# Mutating a minibinder against a Eubacteriales AAA family ATPase

The starting design is a 79-residue minibinder that rests two helices and their connecting loop against its target, an AAA family ATPase from Eubacteriales.

Target sequence, possibly one domain of the protein: MKNLLFICGPNGIGKTTICKEIMRKLPNSAYVDSDPCRLMNPFILDDETIPTIAKNISDLIINYIDCPVIETVIFSYGFHGKRREVFEIIMKVVSKRDFNFIPFLLTCSEEENIKRMDMDNRSPERKQRAIKESRKAFDDIPYPEIDITDFSASEAAENIINKAGLSI

Starting binder sequence: MSEAKRRLLEYYRDHLGPVVYKSWAEFKEYEELWKEYVKLADKLSPEELAKAAKLFEEKGMSLEEAVEKLEELVKAKSR

The predicted pose of the binder on its target:
Amino acid sequence: MKNLLFICGPNGIGKTTICKEIMRKLPNSAYVDSDPCRLMNPFILDDETIPTIAKNISDLIINYIDCPVIETVIFSYGFHGKRREVFEIIMKVVSKRDFNFIPFLLTCSEEENIKRMDMDNRSPERKQRAIKESRKAFDDIPYPEIDITDFSASEAAENIINKAGLSI
Amino acid sequence: MSEAKRRLLEYYRDHLGPVVYKSWAEFKEYEELWKEYVKLADKLSPEELAKAAKLFEEKGMSLEEAVEKLEELVKAKSR
Repeated sequence: MKNLLFICGPNGIGKTTICKEIMRKLPNSAYVDSDPCRLMNPFILDDETIPTIAKNISDLIINYIDCPVIETVIFSYGFHGKRREVFEIIMKVVSKRDFNFIPFLLTCSEEENIKRMDMDNRSPERKQRAIKESRKAFDDIPYPEIDITDFSASEAAENIINKAGLSI
Repeated sequence: MSEAKRRLLEYYRDHLGPVVYKSWAEFKEYEELWKEYVKLADKLSPEELAKAAKLFEEKGMSLEEAVEKLEELVKAKSR
């Protein structure tokens, strides 16, 4: 039985960096980052583009599930805005394959999350508002939490692999 | 969200919830139960939630049993 390791969390928490560390440490794994699957100019997420974006992501996940040497597919995604609807579309398609589903929610202290959002020249007030809105999207999610406040990306990756019951 | 609600939700998410689901369908069954739990918790006061959290922890209730208990508490309020 193949594994789908699902990593979600608020914007700027370090999902991509941690997932790349998981991939590096975990043999026979592949990583699907949702962000590159929707790089377009201008960025549009509506009824006209959602079917394409969902297909880009679901096709990559399915292709790796179907690849004989891949035992674990790592998938990172964020749930703010319309992205939750798109996620349900993706998983309706992906679930036609057999896999263990292993979800985790990454969390950290608000102070640490602000530090990790060092990609924008936004004011502190805009950063706080963005963090609050992004974290609110995850309040009702039933996934086990991984608090990464005091973890390096490598340490977070090891913790996730261990809690998922996967072998290095 | 109140501190009592946060404590109540974190107990099942972090201590008693599954880590590995054998299928997407198995996850969706748990997710639906979770959504009902959150919805019921939203109808209760912080004092009621703190009392419920203590009971669930003392008895080691499953999420399914906890949902049934919260349904009873919510119905008792509306009478």

On the binder's first helix, Arg13 forms a salt bridge with target Glu145. The loop follows a target strand, with binder Tyr21 and target Phe101 hydrogen-bonded backbone to backbone. The second helix lays Trp24, Phe27, Tyr30 and Trp34 across a surface running from target Met91 to target Pro142.

All structures and outcomes here come from computational prediction, and none is confirmed by experiment. Each trial mutates the running best binder, which is replaced only when a variant ranks higher.

## Trial 1: L9Y, D14Y and V19F

Binder Leu9 grazes target Asp139, Asp14 hydrogen-bonds to the backbone of target Glu145, and loop residue Val19 rests on target Phe104. The variant ranks lower than the start. Tyr14 bonds to Glu145 without retaining the backbone link, and Phe19 shifts to target Pro144. Either lost contact could be responsible.

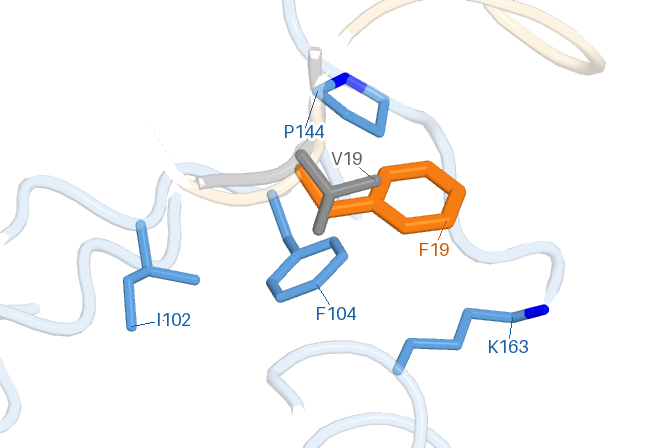
V19F is shown near target Phe104 and Pro144, with the old side chain gray, the new one orange and target residues blue. The close-ups each come from a single predicted structure, whose polar contacts are dashed; a bond that most other predictions lack is treated as absent in the text.

## Trial 2: R13Y, V20H and K22S

Besides its salt bridge, binder Arg13 lies against target Pro142 and Tyr143. In the loop, Val20 covers target Asn100 and Ile102, while Lys22 makes only glancing contact. These mutations are computed to be highly unfavorable. No reliable pose emerges, so the loss of charge pairing or nonpolar packing is only a possible cause.

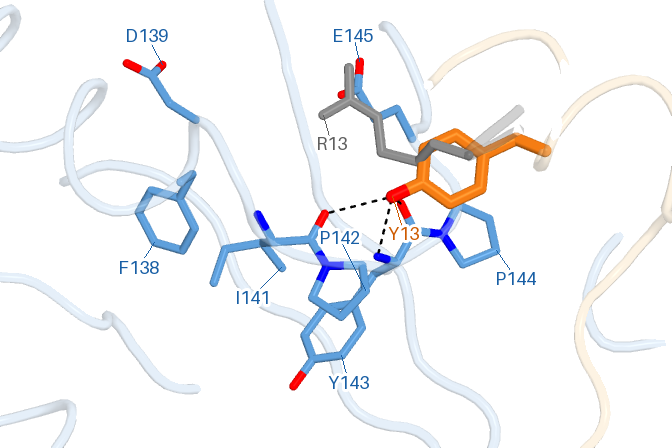
R13Y appears beside target Pro142, Tyr143 and Glu145.

## Trial 3: Y21F, W24Y and W34F

Binder Tyr21 meets target Phe101 and Pro103, and Trp24 meets target Phe87, Met91, Ser95 and Phe101. Trp34 covers target Asp140 through Pro142 and bonds to the Asp140 backbone. The variant ranks about level with the start, which is retained. Tyr24 trades Phe87 contact for a hydrogen bond to target Glu88, and Phe34 lacks the backbone bond. Most packing survives, suggesting that other aromatic rings can serve here.

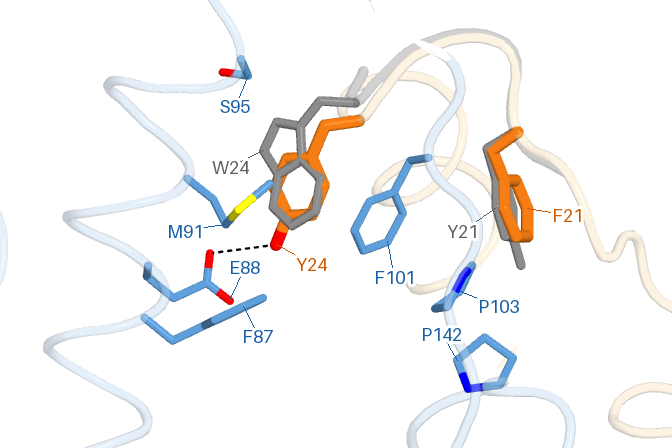
W24Y and Y21F are drawn with target Glu88, Met91, Phe101 and Pro103.

## Trial 4: Y21L and W24V

Binder Tyr21 and Trp24, which both contact target Phe101, now become smaller and aliphatic. This is predicted to diminish binding sharply, and the binder cannot be placed with confidence. Comparison with trial 3 suggests that at least one position needs the broad face of a ring.

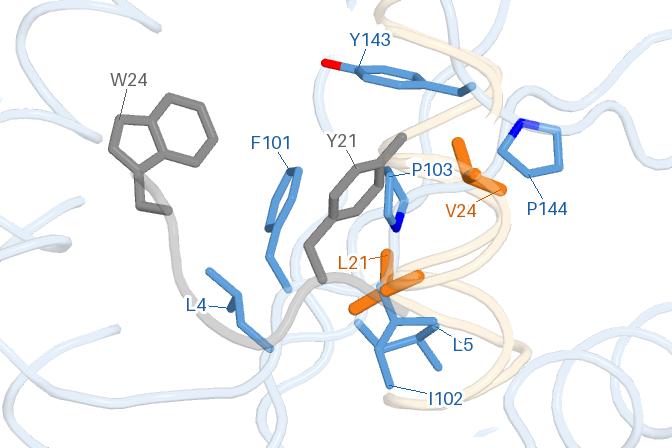
W24V and Y21L are laid onto the earlier design's pose, with target Phe101, Ile102 and Pro103.

## Trial 5: R13F, V19M and E31L

Binder Arg13 and Glu31 form salt bridges with target Glu145 and Arg84, respectively, and binder Val19 touches target Phe104. The variant ranks far lower. Phe13 and Leu31 both settle against target Pro142 and Tyr143, and Met19 adds target Pro144. The extra nonpolar contact apparently cannot make up for the lost charge pairs.

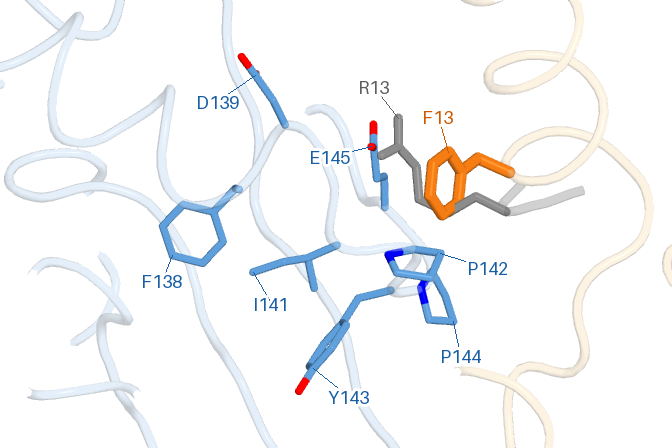
R13F is shown with the target stretch from Ile141 to Glu145.

## Trial 6: E10T and W34Y

Glu10, on the binder's first helix, sits near the similarly charged target Glu145, while Trp34 covers the target loop at Asp140. The pair is computed to be favorable and enters the running best. Thr10 makes no lasting contact, and Tyr34 keeps the packing without the backbone bond. Binder Glu31 also reaches target Pro142. Relief of charge repulsion is a plausible reason, though neither mutation is tested alone.

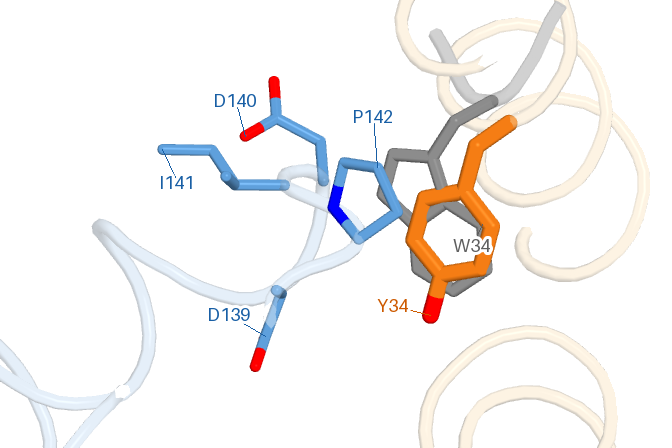
W34Y faces target Asp140, Ile141 and Pro142.

## Trial 7: L9S and Y30R

Binder Leu9 brushes target Asp139, and Tyr30, on the second helix, leans on target Pro142. The variant is expected to be a much weaker binder. Neither new side chain holds a target contact. Aromatic rings pack well against proline, so losing Tyr30 may be costly, although serine could also destabilize the first helix.

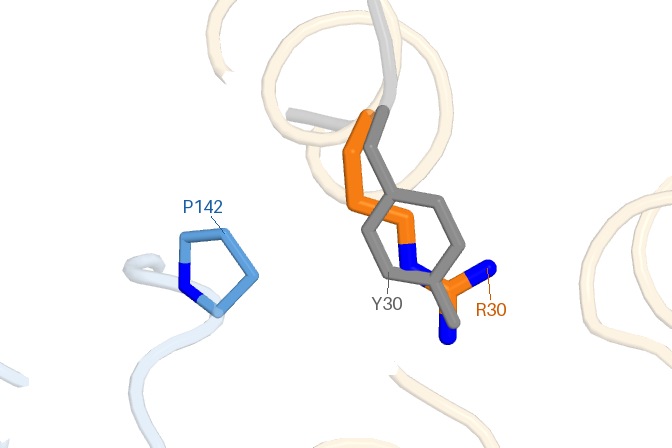
Y30R is drawn with target Pro142.

## Trial 8: V19I, F27Y and E36R

Binder Val19 touches target Phe104, Phe27 lies among target Phe101, Pro142 and Tyr143, and Glu36 has no stable target partner. The variant ranks higher and becomes the running best. All three positions keep their previous contact pattern, which leaves the gain unexplained.

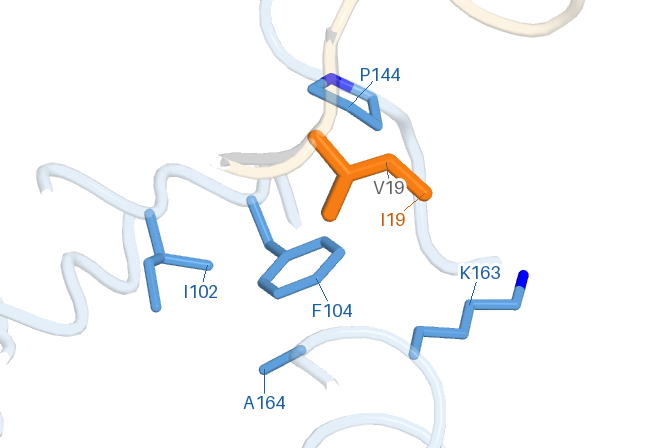
V19I appears with target Ile102, Phe104 and Pro144.

## Trial 9: G17V, I19V and Y34F

In the binder loop, Gly17 makes no regular contact and Ile19 touches target Phe104. Binder Tyr34 covers target Asp140 through Pro142. The combination is computed to be unfavorable. Val19 and Phe34 retain those partners, and Val17 adds target Pro142 and Pro144. Valine may strain a loop shape that glycine permits, offsetting the new contacts.

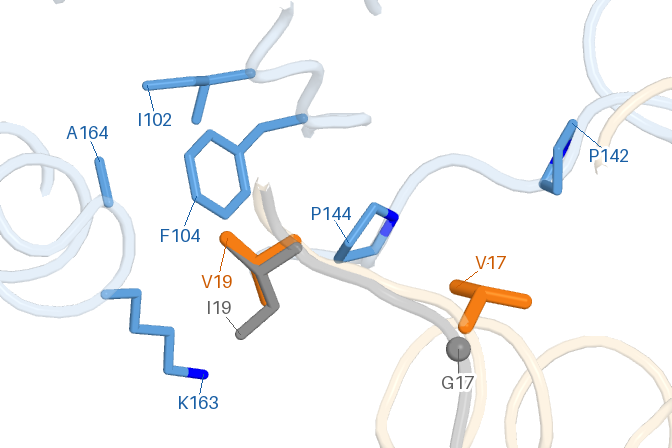
I19V and G17V are shown near target Phe104, Pro142 and Pro144.

## Trial 10: P18L and E31L

Binder Pro18, in the loop, skims target Pro144, while Glu31 touches target Pro142 and lies near target Glu88. The variant ranks far lower, and its placement is uncertain. E31L also features in the large drop of trial 5, which casts suspicion on it, but removing proline could loosen the loop as well.

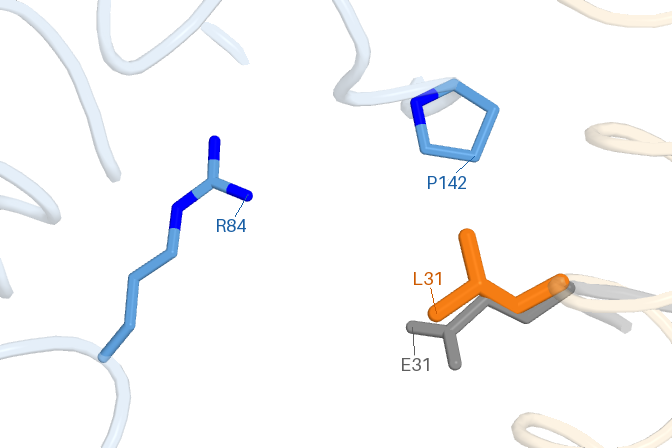
E31L is drawn with target Arg84 and Pro142.

## Trial 11: V20T, Y21F and M61V

Binder Val20 and Tyr21 line the target strand from Asn100 to Pro103, whereas Met61 is outside the interface. The mutations are predicted to diminish binding. The unchanged contacts offer no explanation. Threonine's hydroxyl may suit target Ile102 poorly, or Val61 may disturb the binder's own packing.

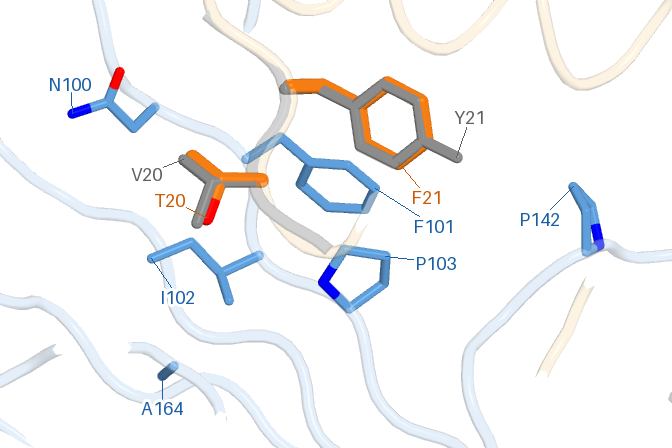
Y21F and V20T lie along target Asn100 through Pro103.

## Trial 12: V20T and Y34F

Binder Val20 contacts target Asn100 and Ile102, and Tyr34 contacts target Asp140 through Pro142. This pair ranks lower. Both replacements keep their partners, and binder Arg13 even gains hydrogen bonds to the target backbone. The contacts do not account for the decline, though V20T is shared with trial 11.

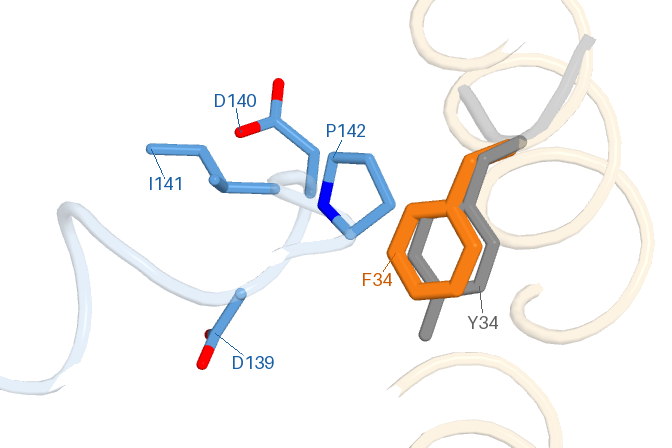
Y34F is shown against target Asp139 through Pro142.

## Trial 13: R13P, S23N and K28M

Binder Arg13 and Lys28 pair with target Glu145 and Glu88, respectively, and loop residue Ser23 grazes target Phe99. The result is expected to be a much weaker binder. Both salt bridges vanish, although binder Arg6 picks up Glu145. Their loss probably matters, and proline, which lacks a backbone amide hydrogen, may also distort the first helix.

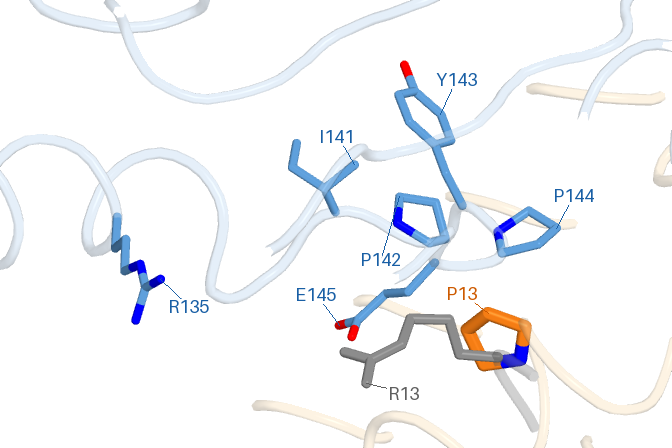
R13P appears beside target Pro142, Tyr143 and Glu145.

## Trial 14: D14N, L16V and I19V

Binder Asp14 bonds to the backbone of target Glu145 but brings two negative charges together. Leu16 has no persistent contact, and Ile19 rests on target Phe104. The mutations are predicted to boost binding, and all are carried forward. Asn14 keeps the backbone bond and adds another hydrogen bond to Glu145, while binder Arg13 gains bonds to the backbone of target Phe138 and Ile141. Replacing an acid with a similarly sized neutral amide likely helps, although the other mutations may contribute.

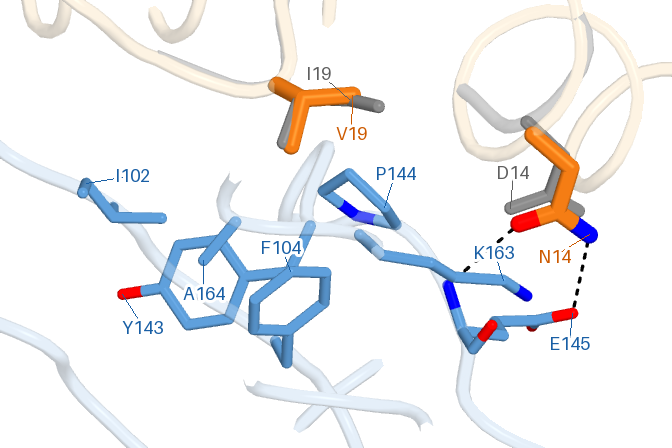
I19V and D14N are drawn with target Phe104, Pro144 and Glu145.

## Trial 15: N14D and V20D

Aspartate replaces binder Asn14, the partner of target Glu145, and binder Val20, which covers target Asn100 and Ile102. This is computed to be strongly unfavorable. Asp14 restores the like-charge encounter, Asp20 retains only Ile102, and binder Val19 loses target Phe104. Both repulsion and the cost of placing a charge against a nonpolar surface probably play a part.

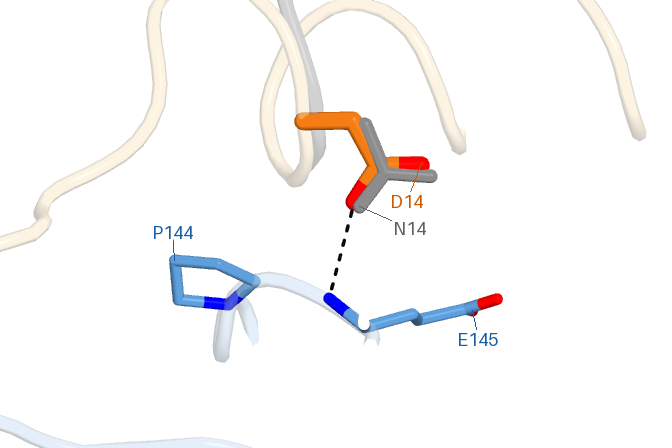
N14D is shown beside target Pro144 and Glu145.

## Trial 16: V20K and Y34F

Binder Val20 sits on target Asn100 and Ile102, and Tyr34 on the target loop at Asp140. Predicted binding is essentially unchanged, so the running best stays. Both contact sets persist, and binder Thr10 gains a hydrogen bond to target Glu145. Lysine's long hydrocarbon stem may stand in for valine while holding its charge away. Y34F again appears tolerable, as phenylalanine does in trial 3.

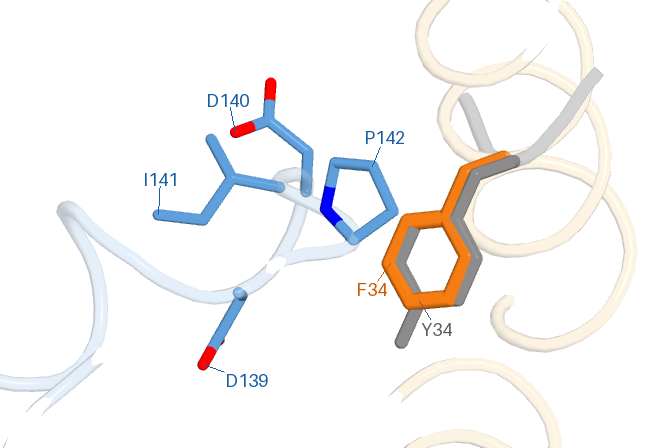
Y34F is drawn with target Asp140, Ile141 and Pro142.

## Trial 17: T10K, V19M and V20I

Binder Thr10 scarcely reaches target Glu145, Val19 touches target Phe104, and Val20 touches target Asn100 and Ile102. The variant ranks about the same and is not adopted. Lys10 contacts Glu145 without a salt bridge, Met19 moves to target Pro144 and Lys163, and Ile20 keeps valine's partners. Gains and losses may cancel.

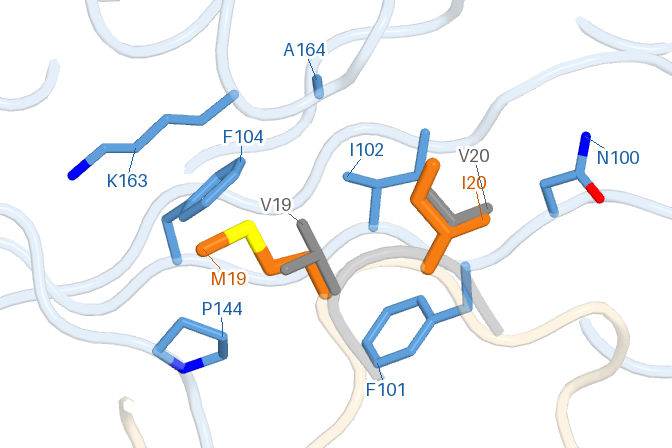
V19M and V20I appear with target Ile102, Phe104, Pro144 and Lys163.

## Trial 18: V20Y, K35N and V38H

Binder Val20 covers target Asn100 and Ile102. On the second helix, Lys35 touches target Asp140 near target Arg84, and Val38 brushes target Asp139 and Asp140. The variant is expected to be a weaker binder. Tyr20 adds a hydrogen bond to Asn100 and His38 meets Asp140, but Asn35 nearly loses that residue. Bulk at position 20 or removal of a lysine beside an acid might explain the decline.

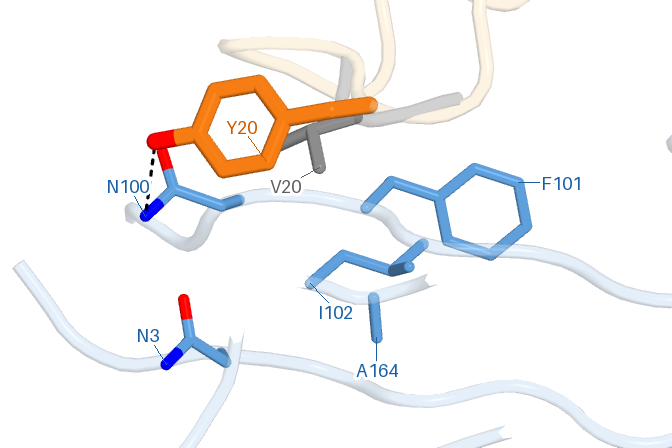
V20Y is shown with target Asn100, Phe101 and Ile102.

## The final design: E10T, D14N, L16V, F27Y, W34Y and E36R

The overall best comes from trial 14 and builds on trials 6 and 8, with position 19 back at valine. It ranks far higher than the start, and its interface is predicted with confidence.

Final binder sequence: MSEAKRRLLTYYRNHVGPVVYKSWAEYKEYEELYKRYVKLADKLSPEELAKAAKLFEEKGMSLEEAVEKLEELVKAKSR

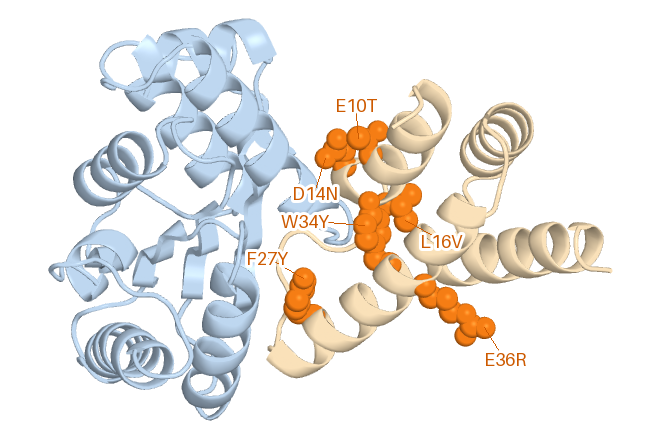
The whole final complex shows the target in pale blue and the binder in pale orange, with side chains that differ from the start as orange spheres.

## What this target wants from a binder

The predictions favor an aromatic face, with binder positions 21, 24, 27, 30 and 34 covering the target around Phe101 and Pro142. Several swaps between rings are tolerated, whereas variants that remove rings at 21 and 24, or at 30, rank far lower.

Around target Glu145, they favor arginine at binder position 13, a neutral hydrogen-bonding side chain at 14 and a nonacidic residue at 10. Binder Lys28 and Glu31 complement target Glu88 and Arg84. Along the target strand, valine or isoleucine suits binder positions 19 and 20, and lysine is also tolerated at 20.

Because every trial combines mutations, these preferences remain inferences. The predictions favor designs that avoid acids at binder positions 14 and 20, threonine or rings at 20, and replacement of the loop's Gly17 or Pro18. They also favor keeping the salt bridges over trading them for more nonpolar contact.